Scientist: The target is the CS domain of human protein SGT1 homolog: QSKIKYDWYQTESQVVITLMIKNVQKNDVNVEFSEKELSALVKLPSGEDYNLKLELLHPIIPEQSTFKVLSTKIEIKLKKPEAVRWEKLE

The starting antibody Fv, numbered sequentially along each chain, is: VH: QVQLVQSGAEVKKPGASVKVSCKASGYNIRYHSMNWMRQAPGQGLEWMGWILLLWKEEKYADKFQGRVTFTLDTSISTAYMELSRLRSDDTAVYYCARRYPSDDEYKYYWGQGTLVTVSS VL: DVVMTQSPLSLPVTLGQPASISCRSSQSSLYDDFNTYLHWYLQKPGQSPQLLIYKVSNRASGVPDRFSGSGSGTDFTLKISRVEAEDVGVYYCMQRHDLRWTFGQGTKLEIK

Modelled complex:
């Protein structure tokens, strides 16, 4: 499977996923949101592809979900429809 | 801005059904729960349940289980509450309400209420 | 099931004097990652309920600072430091637990 670790936490309005991938350019990242699935495809500096697909515990609002590419990480924010604590990500 | 506008007052006989509408504006009703409450004359507020179409989930208070149904019509941005086998003690003002989830702001939006009178 | 008990149910108050309303829950609403979902509503005569205090102690937008909420666990209090004529109405505490809403019986505040 993937060797790249990710962490996640949540607020009342969002689930936040952090991919621990350094030195990736915005053009090398494709994140797609659907109601029940997160798909992230990342072209790594090594030239390899990293692919993450998560089947989410609860449906999210895709068009209000976002991501940001930072120098040390990729931060993904999934918009919750309701302030319900997710016991797990998937 | 978020606004909830309910249908007008209704008079029903015992045994009939009533369907109260709640037209929402300012947001997509598929994405957030809609709660229903009622208030009998001179009495307090009573929660009837909620529906969240995005999750395909509904919860009904035990008292109303089997008699109430919540639906949504997203094409006209309208939520519905239908209560069947009406009794005189179902006479009440019925409210729809929505919570706006945000990390920095909590707002609840309530409809203006719909009086349903059940009399023989 | 959760039961919310308010005290008093009728509260006559002289203008300018303080008022205090108690709310007791049969079950704590505290969750590990989130705040206690205990809210206060005011229903003015002829109006829909309006949110005053959310999550125990936070004033909703536009609510005067003479309103304050406190409490923890199962015991909560709404205070009005100086009652004004516009404060007349019925006050409800409400707890959200497992997405269910439970209201107290209501406290009718009147000017005597």
């Amino acid at each position: 499977q993937s060797k790249i670790k990710y962490d996640w936490y949540q607020t009342e309005s969002q689930v936040v996923i952090t991919l621990m991938i350094k030195n990736v350019q915005k053009n090398d990242v494709n994140v797609e949101f659907s109601e029940k699935e997160l798909s992230a495809l990342v072209k790594l500096p090594s030239g390899e592809d990293y692919n993450l697909k998560l089947e989410l515990l609860h449906p999210i609002i895709p068009e209000q979900s976002t991501f940001k590419v930072l120098s040390t990480k990729i931060e993904i924010k999934l918009k919750k429809p309701e302030a319900v604590r997710w016991e797990k990500l998937e | 801005q978020v606004q909830l506008v309910q249908s007008g007052a209704e008079v029903k006989k015992p045994g009939a059904s009533v369907k109260v509408s709640c037209k929402a504006s300012g947001y997509n009703i598929r994405y957030h729960s809609m709660n229903w409450m009622r208030q009998a004359p001179g009495q307090g507020l009573e929660w009837m349940g909620w529906i969240l179409l995005l999750w395909k989930e509904e919860k009904y208070a035990d008292k109303f289980q089997g008699r109430v149904t919540f639906t949504l019509d997203t094409s006209i941005s309208t939520a519905y509450m239908e209560l069947s086998r009406l009794r005189s003690d179902d006479t009440a003002v019925y409210y729809c309400a929505r919570r706006y989830p945000s990390d920095d702001e909590y707002k609840y939006y309530w409809g203006q209420g719909t009086l349903v009178t059940v009399s023989s | 099931d959760v039961v919310m008990t308010q005290s008093p149910l009728s509260l006559p108050v002289t203008l300018g004097q303080p008022a205090s309303i108690s709310c007791r829950s049969s079950q704590s609403s505290l969750y590990d990652d989130f705040n206690t979902y205990l809210h206060w509503y005011l229903q003015k005569p002829g109006q829909s309920p309006q949110l005053l205090i959310y999550k125990v102690s936070n004033r909703a937008s536009g609510v005067p600072d003479r309103f304050s909420g406190s409490g923890s666990g199962t015991d909560f209090t709404l205070k009005i430091s100086r009652v004004e004529a516009e404060d007349v109405g019925v006050y409800y505490c409400m707890q959200r637990h497992d997405l269910r809403w439970t209201f107290g019986q209501g406290t009718k505040l009147e000017i005597k």

Colleague: Every structure here is computed, and every binding outcome is inferred from those models rather than measured.

Scientist: What happens with heavy-chain Y31S+R99H and light-chain K55R?

Colleague: They are predicted to impair binding severely. Heavy-chain Y31 lies against target I61 and hydrogen-bonds to E63, while heavy-chain R99 and light-chain K55 form salt bridges with target E12. The mutant has no reliable placement, so its contacts cannot explain the loss. The starting design remains the incumbent.

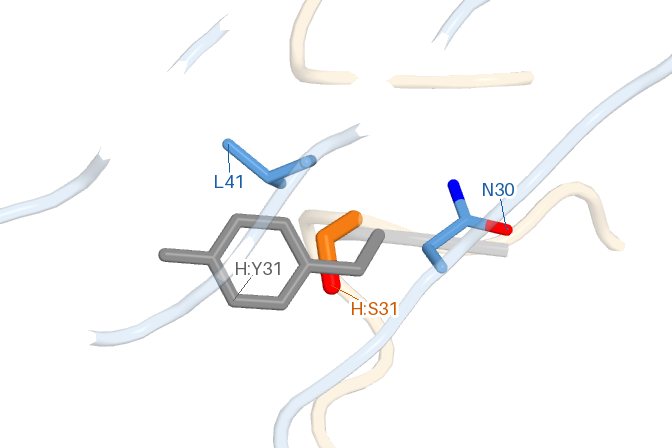
Heavy-chain Y31S near target N30 and L41, with the old binder overlaid on the new pose, old side chain gray, new orange and target blue. These views use one predicted model apiece and draw its polar contacts as dashes; the text follows the consensus of the predictions, so the two can differ.

Scientist: What about heavy-chain S102T with light-chain F34P?

Colleague: The prediction is essentially level, so the incumbent stays. Light-chain F34 covers target Q10, T11, E12, V84 and R85, whereas proline reaches only E12. Heavy-chain 102 grazes the target either way. New packing of heavy-chain P101 against target S13 and E82 may compensate.

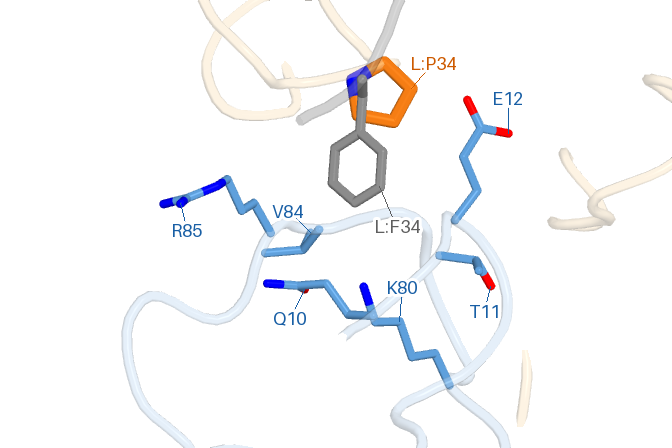
Light-chain F34P with target Q10, T11, E12, V84 and R85.

Scientist: And heavy-chain N28T+S33A with light-chain F34L?

Colleague: That probably comes out behind in the prediction and is dropped. Heavy-chain A33 still hydrogen-bonds to target E82, through its backbone, and position 28 stays unengaged. Light-chain L34 makes no lasting contact, and light-chain R96 loses its salt bridge to target E82; either loss could matter.

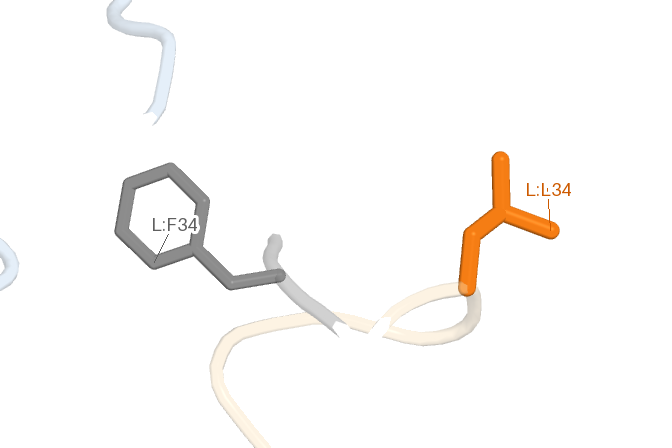
Light-chain F34L, with the old binder superimposed on the new pose.

Scientist: How does heavy-chain H32Y+E57K fare?

Colleague: It is predicted to improve binding, and both mutations enter the incumbent. Heavy-chain H32 touches target P81 and bonds to its backbone; tyrosine instead rests on target I61 and hydrogen-bonds to Q64. Its ring and hydroxyl plausibly suit this nonpolar patch beside a polar helix. Heavy-chain 57 has no steady contact before or after, but neither mutation is tested alone.

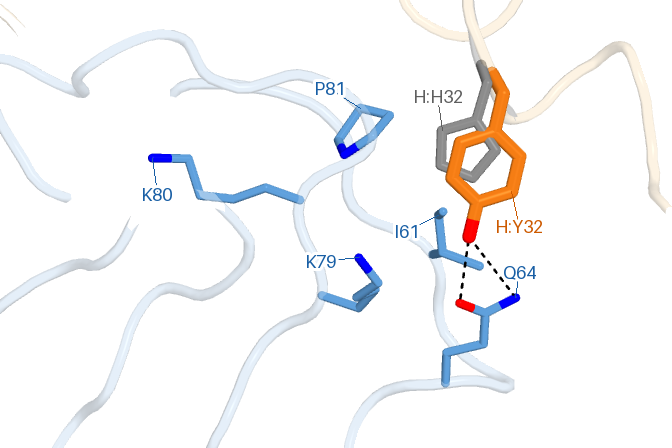
Heavy-chain H32Y with target I61, Q64 and P81.

Scientist: What follows from heavy-chain Y100Q+Y106W with light-chain F34L+L99M?

Colleague: Predicted binding hardly moves, and none is kept. Heavy-chain W106 hydrogen-bonds to target E12 and packs against E12 and A83, where tyrosine only brushes E12. That may offset light-chain L34 losing the phenylalanine's broad contact. Heavy-chain Q100 gives up a faint touch on target K79, and light-chain M99 retains packing on target E82 and V84.

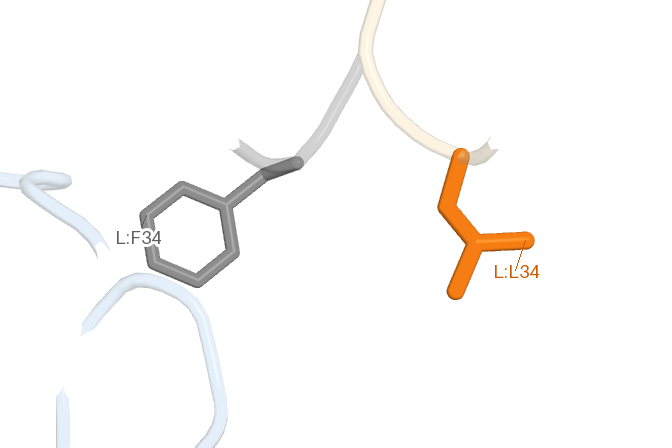
Light-chain F34L, with the earlier binder overlaid on the new pose.

Scientist: Suppose only heavy-chain Y106W and light-chain L99M are made?

Colleague: The pair is predicted to destabilize the complex and is discarded. The pose shifts: heavy-chain W106 finds no steady partner, light-chain M99 keeps target V84 but not E82, and heavy-chain D103 loses hydrogen bonds to target T11 and S13. What these side chains touch apparently depends on the surrounding mutations.

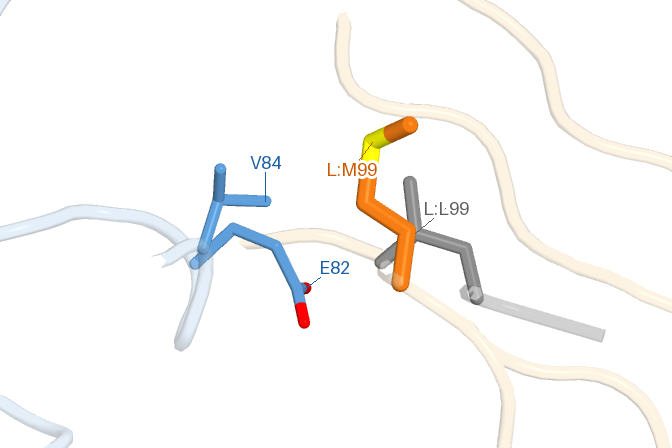
Light-chain L99M with target E82 and V84.

Scientist: What of heavy-chain S33Y with light-chain R96W?

Colleague: It falls far behind the incumbent in the prediction. Heavy-chain S33 hydrogen-bonds to target E82, and light-chain R96 to the backbone of target A83. Bulky rings might crowd that loop, but the mutant's pose is too uncertain to tell.

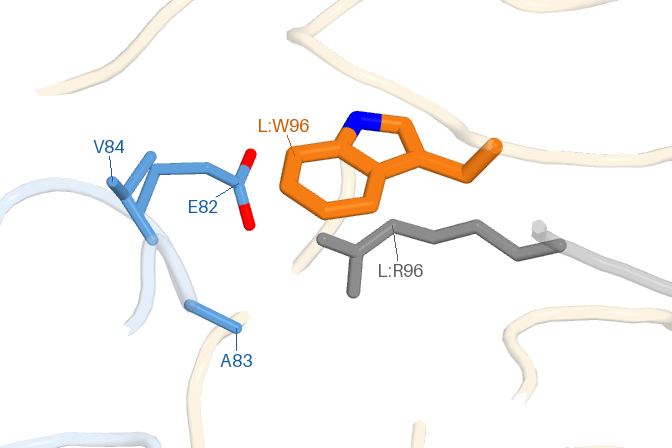
Light-chain R96W with target E82, A83 and V84.

Scientist: And heavy-chain W50S+W55Y with light-chain F34T+R96Y?

Colleague: These are predicted to impair binding, so the incumbent holds. In CDR-H2, heavy-chain W55 spans target H58, P59, P81, E82 and V84 and bonds to the P59 backbone. Tyrosine loses that bond, H58 and E82. Light-chain T34 disengages, while light-chain Y96 hydrogen-bonds to target E82 instead of A83. Heavy-chain 50 stays unengaged. Reduced packing is a plausible cause.

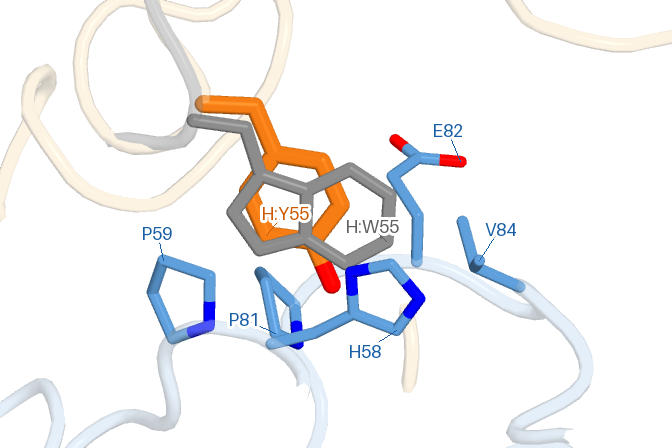
Heavy-chain W55Y with target H58, P59, P81, E82 and V84.

Scientist: How about heavy-chain Y31F+W55S+Y106K with light-chain Y37G?

Colleague: This set is predicted to destabilize the complex greatly and is rejected. It removes the heavy-chain Y31 hydroxyl, which can bond to target E63, and the broad heavy-chain W55 ring. The other replaced tyrosines only skim target E12. No dependable pose emerges to show which loss matters.

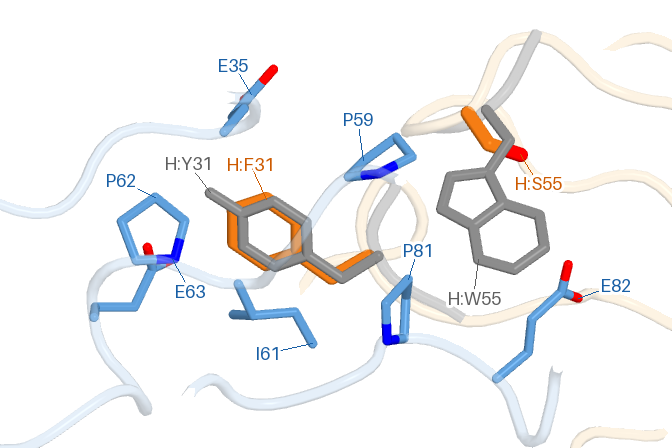
Heavy-chain Y31F+W55S with target P59, I61, E63 and P81.

Scientist: What does heavy-chain Y32V+W55I+S102T+D103Y do?

Colleague: It comes out far behind in the prediction, leaving the incumbent in place. Branched aliphatic residues replace the rings on target I61 and P59, and heavy-chain 103 loses the aspartate that bonds to target T11 and S13. Heavy-chain S102 has little contact to lose. The new contacts cannot be reliably modelled.

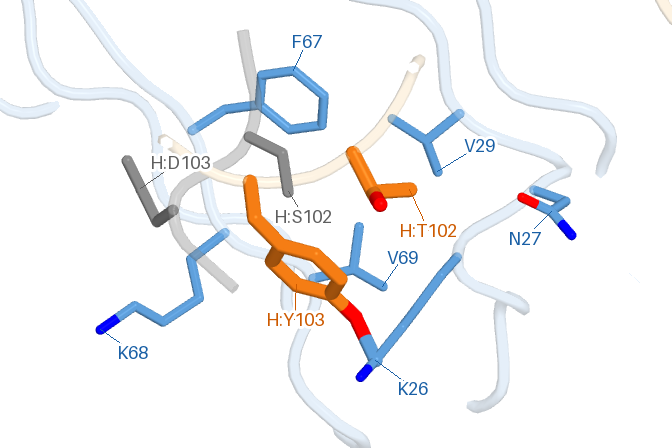
Heavy-chain S102T+D103Y near target K26, N27 and F67, with the old binder overlaid on the new pose.

Scientist: And heavy-chain P101F+Y106W with light-chain N35S+H97K?

Colleague: This comes out slightly ahead in the prediction and becomes the incumbent. In CDR-H3, heavy-chain 101 exchanges a backbone hydrogen bond to target K79 for packing across S13, P81, E82 and A83. Light-chain S35 gains a hydrogen bond to target E12. The larger ring and new hydroxyl may both help, though neither is isolated. Heavy-chain 106 remains marginal and light-chain 97 unengaged, while heavy-chain K56 now approaches the like-charged target K36.

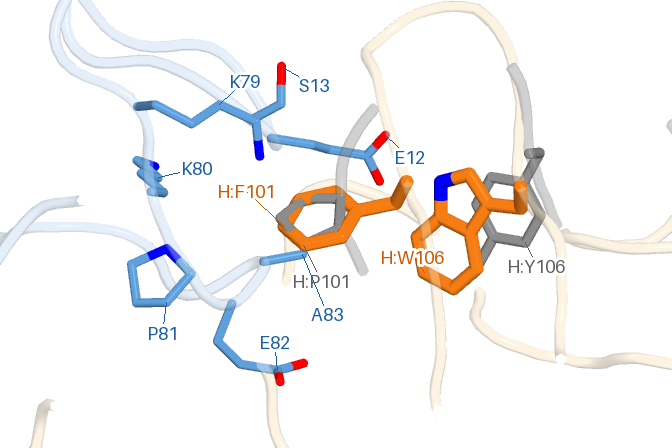
Heavy-chain P101F+Y106W with target E12, S13, K79, P81, E82 and A83.

Scientist: What comes of light-chain F34W+K55N?

Colleague: It is predicted to impair binding sharply and is not adopted. Light-chain W34 keeps the phenylalanine's contacts and adds target A83, but light-chain N55 offers target E12 only a hydrogen bond in place of a salt bridge and packing. Losing that charge pairing may outweigh the extra surface.

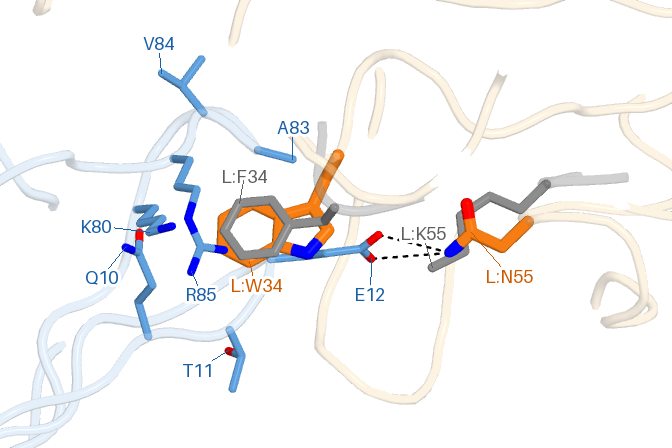
Light-chain F34W+K55N with target Q10, E12, A83 and R85.

Scientist: What if light-chain K55N accompanies heavy-chain R30Y+F101T?

Colleague: The design again lands far behind the incumbent in the prediction. Salt bridges from light-chain 55 to target E12 and heavy-chain 30 to target E35 give way to hydrogen bonds, with Y30 also packing there. Heavy-chain T101 trades the ring's packing for a backbone bond to target K79. Both rounds cast suspicion on light-chain K55N without isolating it.

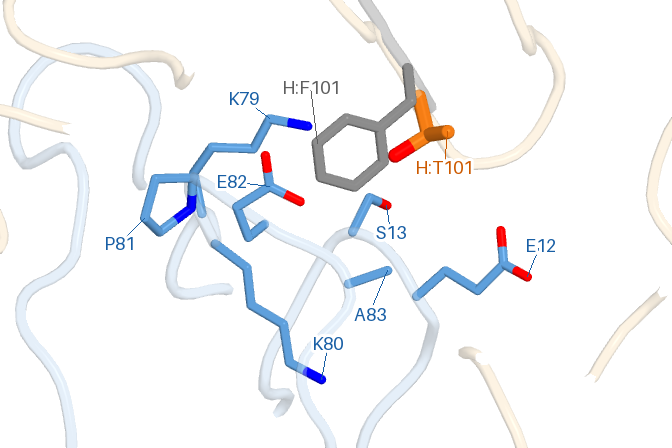
Heavy-chain F101T with target S13, K79, P81, E82 and A83.

Scientist: How does heavy-chain Y31F+Y32T+W106H compare?

Colleague: It is predicted to destabilize the complex, so nothing carries forward. Heavy-chain F31 still lies on target I61, P62 and E63 but loses hydrogen bonds to E35 and E63. Heavy-chain T32 leaves target I61 and Q64. Heavy-chain H106 gains a bond to target E12 as light-chain S35 loses one. The polar helix seems to favor tyrosine's reach and hydroxyl.

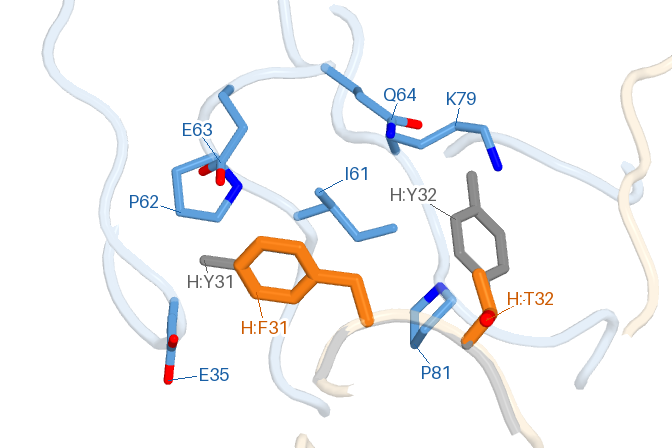
Heavy-chain Y31F+Y32T with target E35, I61, E63 and Q64.

Scientist: And heavy-chain L52Q+L54R with light-chain S35Y?

Colleague: Together they are predicted to impair binding heavily, and the incumbent stands. Both leucines rest on target P81, with heavy-chain L54 also reaching target E35, P59 and I60. Polar replacements may suit that largely nonpolar patch poorly, and tyrosine may not fit where light-chain S35 bonds to target E12. Without a trustworthy pose, that remains conjecture.

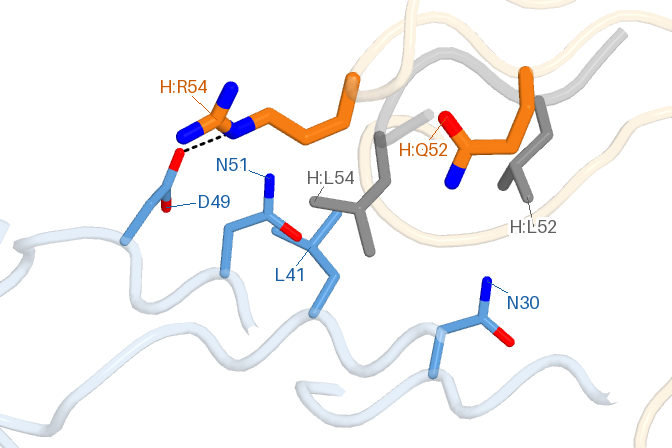
Heavy-chain L52Q+L54R near target N30, L41 and D49, with the old binder overlaid on the new pose.

Scientist: What about light-chain F34Q+Y37K?

Colleague: The pair comes out behind in the prediction and is set aside. Light-chain Q34 loses the ring's packing, and light-chain K37 merely grazes target A83, whereas tyrosine packs against and hydrogen-bonds to target E12. Adding a positive charge near a glutamate does not guarantee a salt bridge.

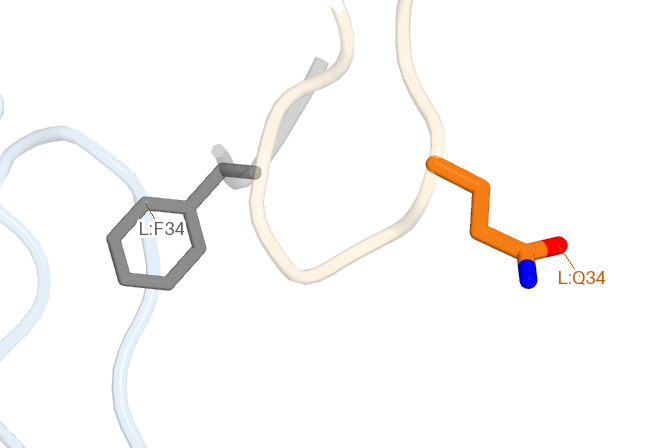
Light-chain F34Q, with the previous binder superimposed on the new pose.

Scientist: What happens with heavy-chain N28R+W55Y?

Colleague: It is predicted to destabilize the complex strongly, so the incumbent remains. Heavy-chain R28 turns a glancing contact with target E63 into a salt bridge. However, heavy-chain Y55 retains only packing on target P59 and P81, and heavy-chain L52 and L54 also lose contacts. Tryptophan's larger ring and NH donor look hard to replace.

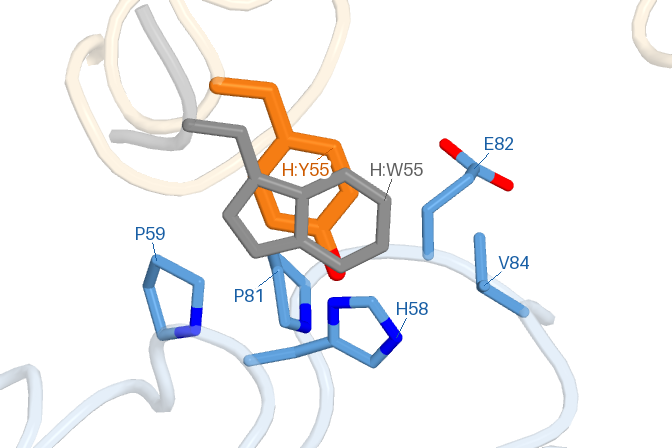
Heavy-chain W55Y beside target H58, P59, P81, E82 and V84.

Scientist: And heavy-chain K56G+R99L with light-chain L99M?

Colleague: This is predicted to stabilize the complex and takes over as incumbent. Heavy-chain G56 removes the positive charge near target K36. Heavy-chain L99 gives up a salt bridge to target E82, and light-chain M99 keeps target V84 but not E82. Relief of repulsion could explain the gain, although the mutations are not separated.

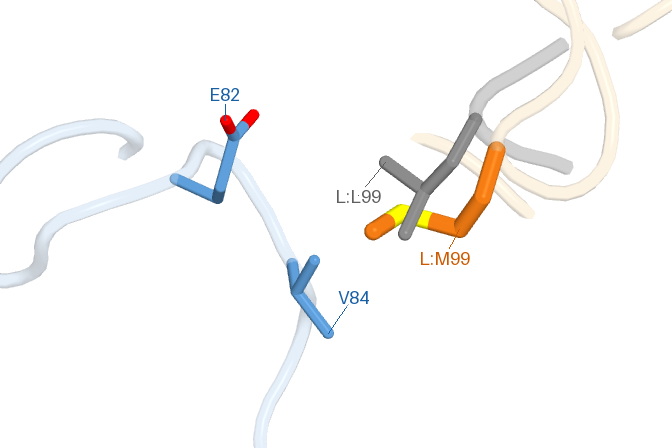
Light-chain L99M beside target E82 and V84.

Scientist: Which design is best overall?

Colleague: That incumbent, which comes out far ahead of the start in the prediction, with a confidently modelled interface. It carries heavy-chain H32Y+K56G+E57K+R99L+P101F+Y106W and light-chain N35S+H97K+L99M: VH: QVQLVQSGAEVKKPGASVKVSCKASGYNIRYYSMNWMRQAPGQGLEWMGWILLLWGKEKYADKFQGRVTFTLDTSISTAYMELSRLRSDDTAVYYCARLYFSDDEWKYYWGQGTLVTVSS VL: DVVMTQSPLSLPVTLGQPASISCRSSQSSLYDDFSTYLHWYLQKPGQSPQLLIYKVSNRASGVPDRFSGSGSGTDFTLKISRVEAEDVGVYYCMQRKDMRWTFGQGTKLEIK

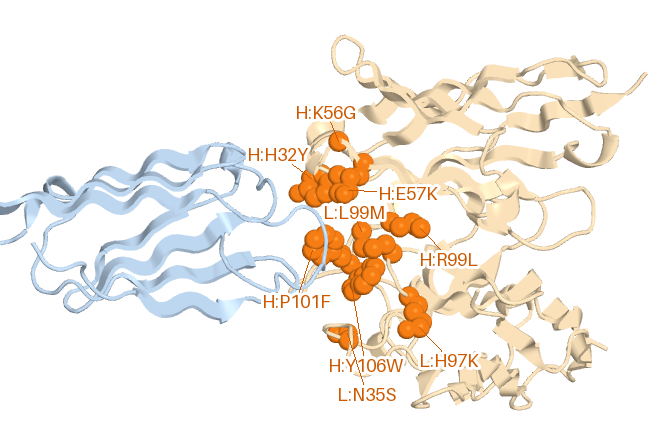
The final complex, with the target pale blue, the binder pale orange and side chains differing from the start as orange spheres.

Scientist: So what does this target want from a binder?

Colleague: The predictions favor nonpolar packing around target P59 and P81, supplied by heavy-chain L52, L54, W55 and F101. They favor tyrosines at heavy-chain 31 and 32, covering target I61 while hydrogen-bonding to E63 and Q64.

The target's glutamates take positive and hydroxyl-bearing partners: heavy-chain R30 for target E35, light-chain K55, S35 and Y37 for target E12, and light-chain R96 and heavy-chain S33 for target E82. Light-chain F34 spans the target loops bearing E12 and V84, though some designs hold level without it.

Because mutations come in groups, the cautions are inferences. The predictions argue against shrinking heavy-chain W55, neutralizing light-chain K55, making heavy-chain L52 and L54 polar, crowding target E82 with rings at heavy-chain 33 and light-chain 96, or leaving a positive charge beside target K36.